Variants of a minibinder against a DUF427 domain-containing protein

The starting design, a 75-residue minibinder, lay with its second and third helices against a DUF427 domain-containing protein from Alphaproteobacteria. All structures and binding outcomes described here were computed, and none was measured.

Target sequence: MGQLMSGKEHKSGYESHPGHLLRLMPAGRRVRVRFNGELLADSTRALELFEGEYAPVFYLPREDVKMELLTPTKSVTWCPFKGEASYWSLEGEGGQDAVWSYEDPFVEMAEIKDYLAFYPNKVEFEVEPA

Starting design: GIWDELEALLEEYLEKGEEVETEEEQDDLLADYYYNHTQIVARNASQGFDYTEVQEFHRKAITEVFNRVEELRNQ

Predicted complex (target, then binder):
């Protein structure tokens, strides 16, 4: 079982790097996510997270995701500006740890709390005007 | 290129992690690492690298630095 580090208070990276820019905006579009052809999510409430020169990342609220198709794993990662990410796998080849979420993010990223993001090299995105 | 810079940064911060004594120092180290990673990406943005590969490396690398520091502090 993966352990959350939420039992410890961690200093936000914004204290030492207040100029680090993460920008959240409503995506303003219909975002559907598929894995091996199966629809996992269909949302008009996705957020887009912009971080530096990286491509933006969609974060979808869980109520727009078929959570029964996701299997939690013990994998965790740490972002000094967002907090600890928890992971889920999708059933089938290529689905390991394909989905992540910040379940207790730093206050600066509170808007993505419990939203789900998907690796673009593991799932298929379909993005349309909402 | 960018991969040499990213790998050198990781090696530098794994080494700096050996000197970390407190949780606050760990948090500061990881924030510095993350910030410097984003600066390398920005400096190299025009080179046409695969940003997905770079993001995956970054997530694994920051976790590696974190785990290494946690291991050393708990000994």
């Amino acid at each position: 079982m993966g352990q959350l580090m939420s039992g410890k208070e961690h200093k936000s990276g914004y204290e030492s790097h207040p100029g680090h820019l993460l920008r959240l905006m409503p995506a303003g579009r219909r975002v559907r996510v598929r894995f091996n052809g199966e629809l996992l999510a269909d949302s008009t409430r996705a957020l887009e997270l912009f971080e530096g020169e990286y491509a933006p990342v969609f974060y979808l609220p869980r109520e727009d995701v078929k959570m029964e198709l996701l299997t939690p794993t013990k994998s965790v990662t740490w972002c000094p500006f967002k907090g600890e990410a928890s992971y889920w796998s999708l059933e089938g080849e290529g689905g390991q740890d394909a989905v992540w979420s910040y379940e207790d993010p730093f206050v600066e990223m509170a808007e993505i709390k419990d939203y789900l993001a998907f690796y673009p090299n593991k799932v298929e995105f379909e993005v349309e005007p909402a | 290129g960018i991969w040499d810079e990213l790998e050198a940064l990781l090696e530098e911060y794994l080494e700096k992690g050996e000197e970390v004594e407190t949780e606050e120092e760990q948090d500061d180290l990881l924030a510095d690492y993350y910030y410097n990673h984003t600066q390398i990406v920005a400096r190299n943005a025009s080179q046409g690298f695969d940003y997905t590969e770079v993001q995956e490396f970054h997530r694994k690398a920051i976790t590696e630095v974190f785990n290494r520091v946690e291991e050393l502090r708990n000994q």

Helix 2 ran from target H10 and K11 past H17 and H20 to Y54. Helix 3 also met target Y54, then continued across Y119, T77 and W78. Each design was compared with the incumbent, the best design up to that point.

Changing D to L at position 27, in helix 2, weakened predicted binding relative to the starting design. Binder D27 had hydrogen-bonded to target H10 and the backbone of K11, which a leucine side chain cannot do. The variant could not be placed reliably on the target, so this explanation remained an inference.

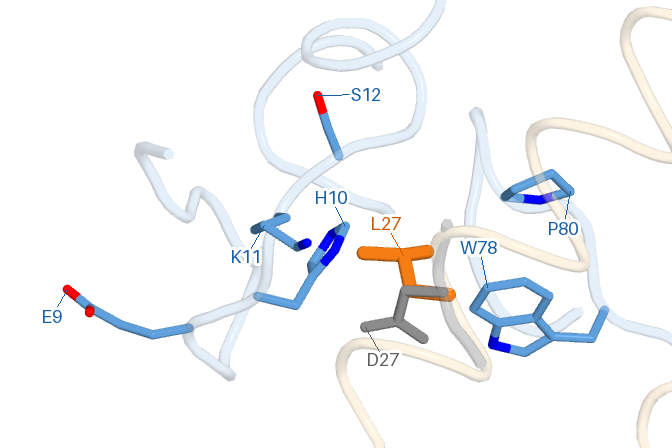
D to L at position 27 near target H10 and K11, with the old side chain gray, the new one orange and target residues blue. Each close-up shows one of several predicted models, with close polar atoms joined by dashes; the discussion ignores those that don't recur across predictions.

Predicted binding after Y to E at position 34, Y to N at position 35 and V to M at position 54 was worse than the incumbent's. Binder Y34 had lain among target H20, C79, P80 and F81 and hydrogen-bonded to E51 and K82. Binder Y35 had touched target H17, and binder V54 target Y54. No dependable complex emerged, and the changes could not be judged separately.

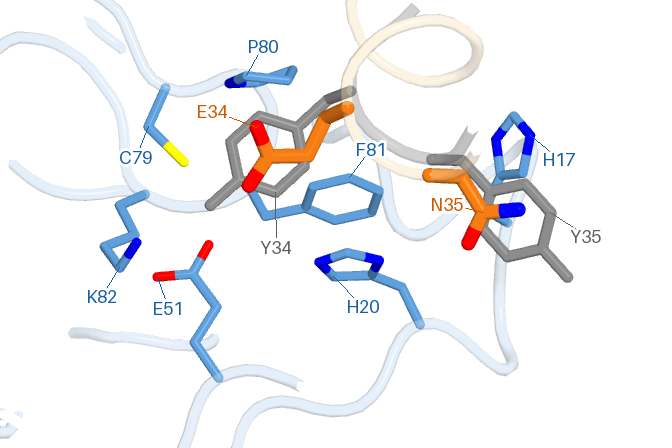
Y to E at position 34 and Y to N at position 35, with target H17, H20, E51 and P80.

The design with H to Q at position 58, in helix 3, gained greatly in predicted strength and became the incumbent. Histidine had only grazed target Y54, whereas glutamine packed against it and formed a hydrogen bond. The flexible amide probably reached this loop tyrosine more readily than the ring could.

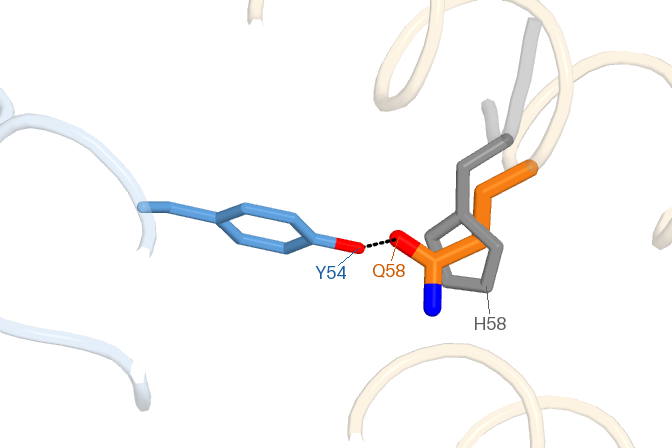
H to Q at position 58, beside target Y54.

Changing R to K at position 59 left predicted affinity about the same, and arginine was kept. Lysine preserved the hydrogen bond to target Y119 but lost packing on T77 and Y119. New contacts between binder E56 and target Y119 may have compensated.

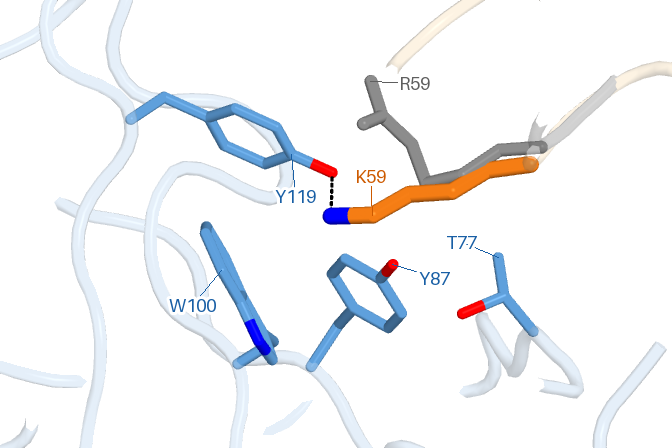
R to K at position 59, with target T77, Y87, W100 and Y119.

With Y to F at position 51, predicted binding was essentially unchanged, and the incumbent stood. Both rings rested on target E53 and Y54, suggesting that the binder's hydroxyl contributed little.

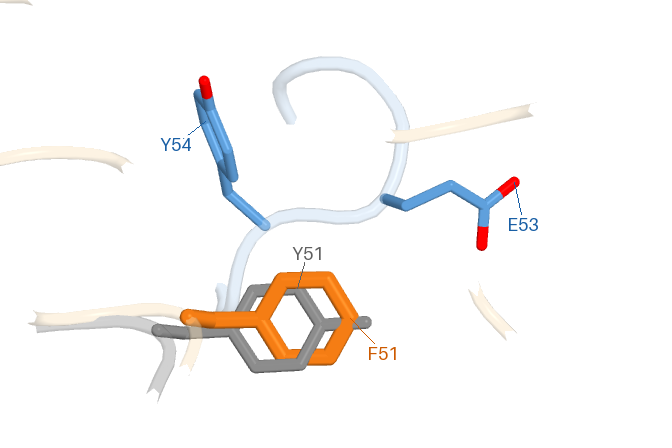
Y to F at position 51, beside target E53 and Y54.

Binding after I to M at position 62 was predicted to be worse than the incumbent's. Isoleucine had contacted target W78 and P80, while the longer, unbranched methionine met only P80. Contact with W78 may therefore have mattered here.

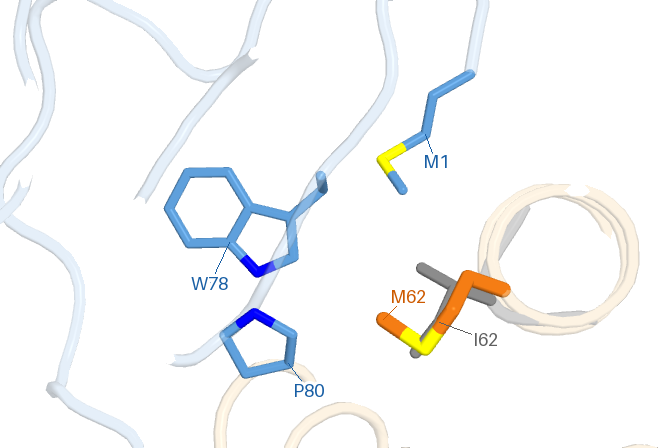
I to M at position 62, near target W78 and P80.

The design combining E to Q at position 23, E to R at position 24 and Y to R at position 35 lost much of its predicted strength. The binder's glutamates had formed salt bridges with target K8 and K11. Binder Q23 merely packed on target K8 and H10, and binder R24 put a positive charge near target K11, although it paired with E15. Binder R35 kept the tyrosine's contacts with target H17 and H20, adding F81 and a hydrogen bond to H20. Poorer charge matching was a plausible cause, but was not isolated.

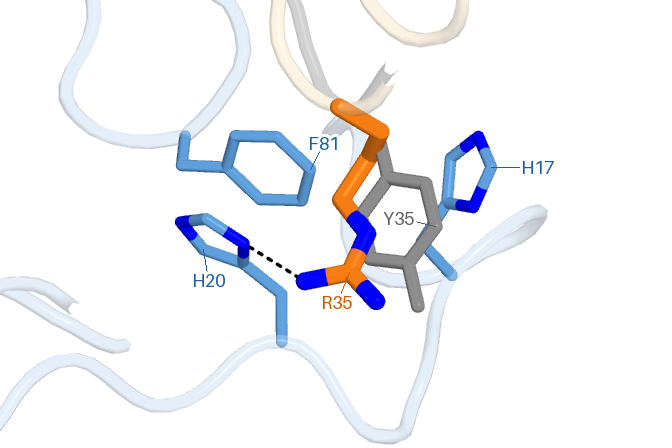
Y to R at position 35, with target H17, H20 and F81.

Changing Q to F at position 55 increased predicted affinity and was carried forward with Q58. Glutamine had packed only on target Y54, while phenylalanine also reached W100 and Y119. A broad, nonpolar ring seemed well suited to these aromatic neighbours.

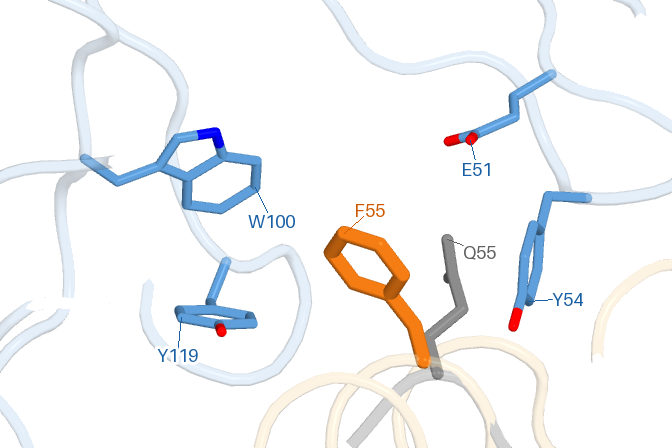
Q to F at position 55, among target Y54, W100 and Y119.

Changing R to Q at position 59 weakened modelled binding relative to the new incumbent. There, arginine had lain along target T77 and W100 and hydrogen-bonded to Y87, Y102 and Y119. Glutamine made only a hydrogen bond to T77, apparently too little to replace that network in this setting.

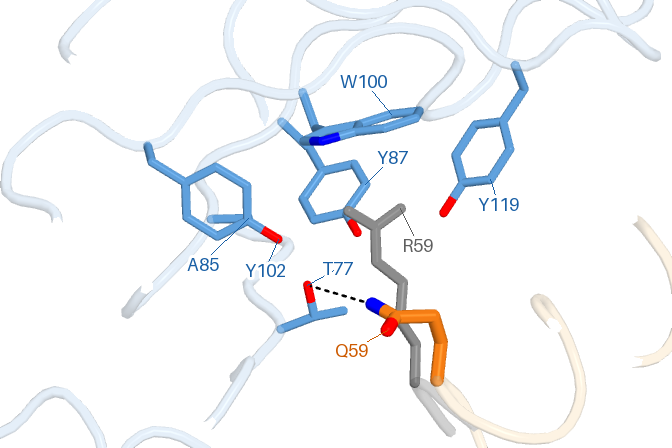
R to Q at position 59, with target T77, Y87, Y102 and Y119.

Computed binding after H to E at position 37, V to I at position 41 and F to S at position 66 was far worse than the incumbent's. Binder H37 had hydrogen-bonded to target Y54, and binder F66 had covered target L4 and M5. Neither replacement held a lasting contact. Binder I41 still touched target Y54, but binder V54 and Q58 no longer packed there. Any of the changes could have contributed.

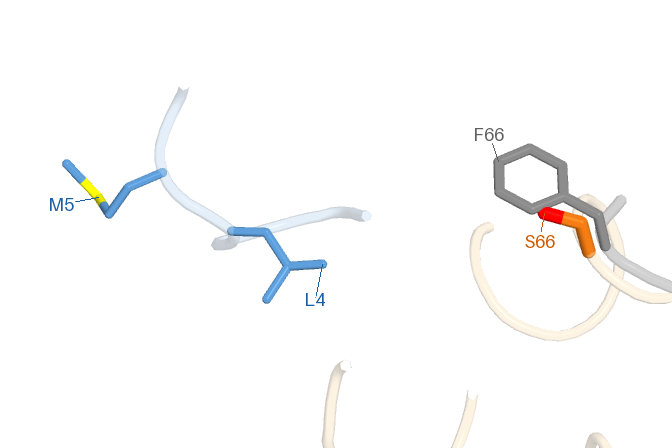
F to S at position 66, near target L4 and M5.

The design with L to V at position 30 lost heavily in predicted strength. Leucine had only brushed target M5, W78 and P80. Valine packed on P80, while binder I62 lost that contact. These small shifts did not explain so large a loss, though valine's lower preference for helices might have contributed.

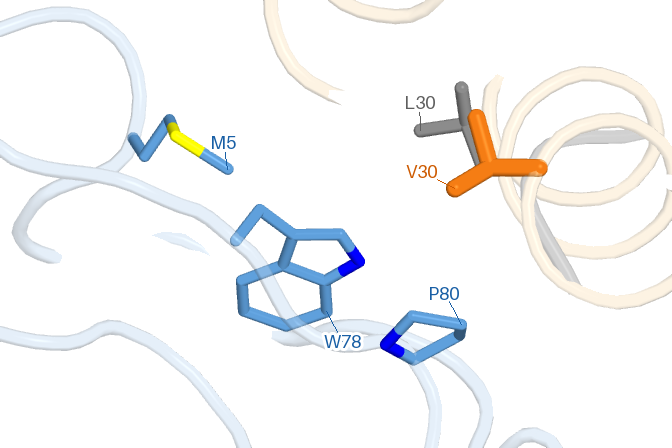
L to V at position 30, with target M5, W78 and P80.

Together, E to Y at position 23, D to L at position 27 and A to H at position 31 sharply decreased predicted affinity. They removed the acids that had engaged target K8, H10 and K11, and put a ring where alanine had skimmed target G13, S16, H17, P80 and F81. Lost polar contacts and crowding were both possible, but the binder's placement was too uncertain to tell.

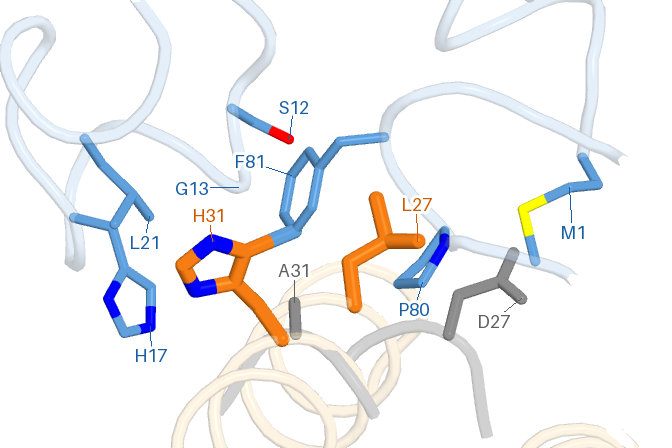
A to H at position 31 and D to L at position 27, near target G13, H17, P80 and F81.

With E to W at position 23, modelled binding stayed about level, and glutamate was retained. A salt bridge with target K8 gave way to packing against the same lysine, so a negative charge here appeared dispensable.

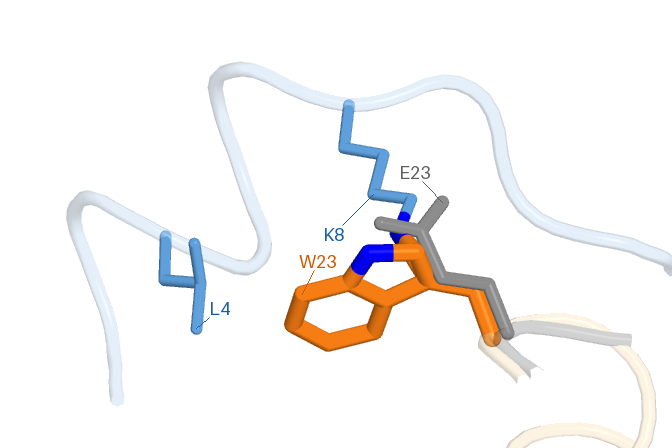
E to W at position 23, beside target L4 and K8.

Predicted binding after R to E at position 59 was worse than the incumbent's. Glutamate still touched target T77 and hydrogen-bonded to Y87 and Y119, but lost W100 and Y102. The lost contacts or the reversed charge may have been responsible.

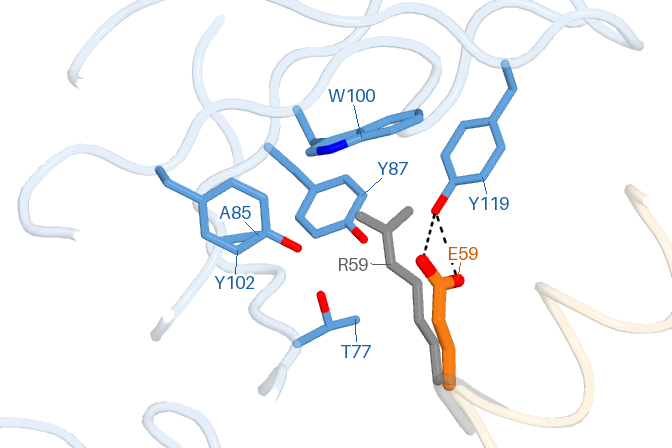
R to E at position 59, with target T77, Y87, W100, Y102 and Y119.

The design with V to I at position 41 alone fell far below the incumbent in predicted strength. Both side chains rested on target Y54, but with isoleucine, binder Q58 stopped packing on that tyrosine and binder A42 left target E53. The extra bulk probably disturbed a close fit, and could have sufficed to spoil the earlier combination containing it.

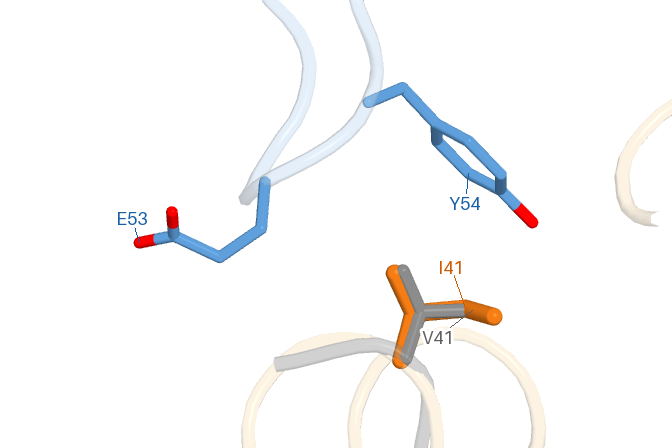
V to I at position 41, beside target E53 and Y54.

Changing Y to S at position 34 greatly decreased predicted affinity, and no reliable bound arrangement was obtained. Serine was presumably too small to replace the ring among target H20, C79, P80 and F81, or to carry its hydroxyl out to E51 and K82.

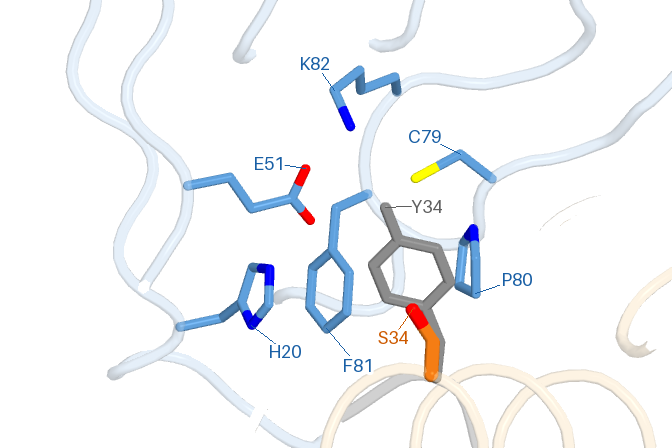
Y to S at position 34, among target H20, E51, C79, P80, F81 and K82.

Combining E to Q at position 56, R to Q at position 59 and I to T at position 62 improved predicted binding, and all were retained. Binder Q56 kept its packing on target Y119 and added a hydrogen bond to N121. Binder Q59 lacked arginine's contacts with target W100 and Y102, but packed on T77 and Y119 and hydrogen-bonded to Y87 and Y119. Binder T62 kept target W78 and released P80, while binder L30 settled against both. Since Q59 alone had fared worse, its effect seemed to depend on its neighbours, and no single change could be credited.

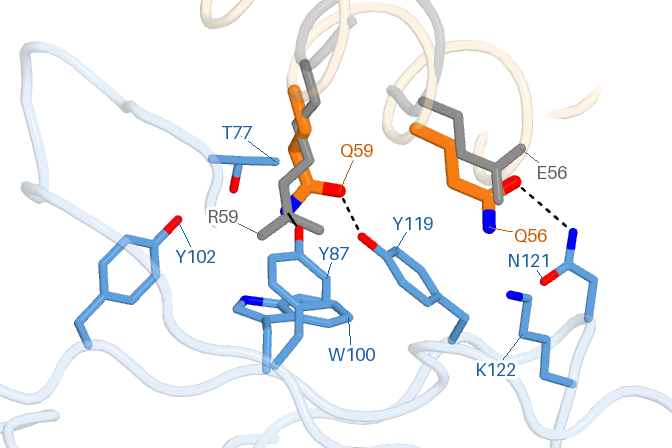
R to Q at position 59 and E to Q at position 56, with target T77, Y87, Y119 and N121.

This design, carrying F55, Q56, Q58, Q59 and T62, was the best overall. It was predicted to bind far better than the start, with a confidently modelled interface.

Final design: GIWDELEALLEEYLEKGEEVETEEEQDDLLADYYYNHTQIVARNASQGFDYTEVFQFQQKATTEVFNRVEELRNQ

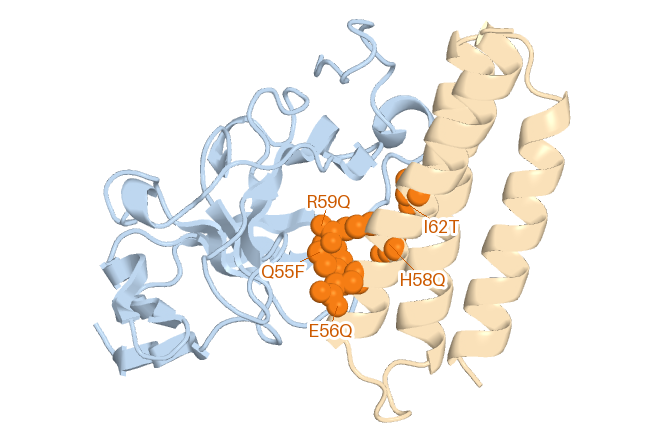
The final complex, with the target pale blue, the binder pale orange and side chains differing from the start as orange spheres.

The predictions favored a binder that closely surrounded target Y54, with glutamine at position 58, a compact valine at 41 and a phenylalanine at 55 that also reached target W100 and Y119. On helix 2 they favored tyrosine at 34 for both packing and hydrogen bonds, leucine at 30, and aspartate at 27 facing target H10 and K11. Amides at binder positions 56 and 59 with threonine at 62 were favored as a set, while position 23 tolerated tryptophan and position 51 phenylalanine. The predictions argued against a small residue at 34, isoleucine at 41, valine at 30, leucine at 27, methionine at 62, and glutamate or glutamine introduced alone at 59. Less certainly, because the changes came in groups, they also disfavored losing binder H37 or F66 and placing positive charge beside target K11.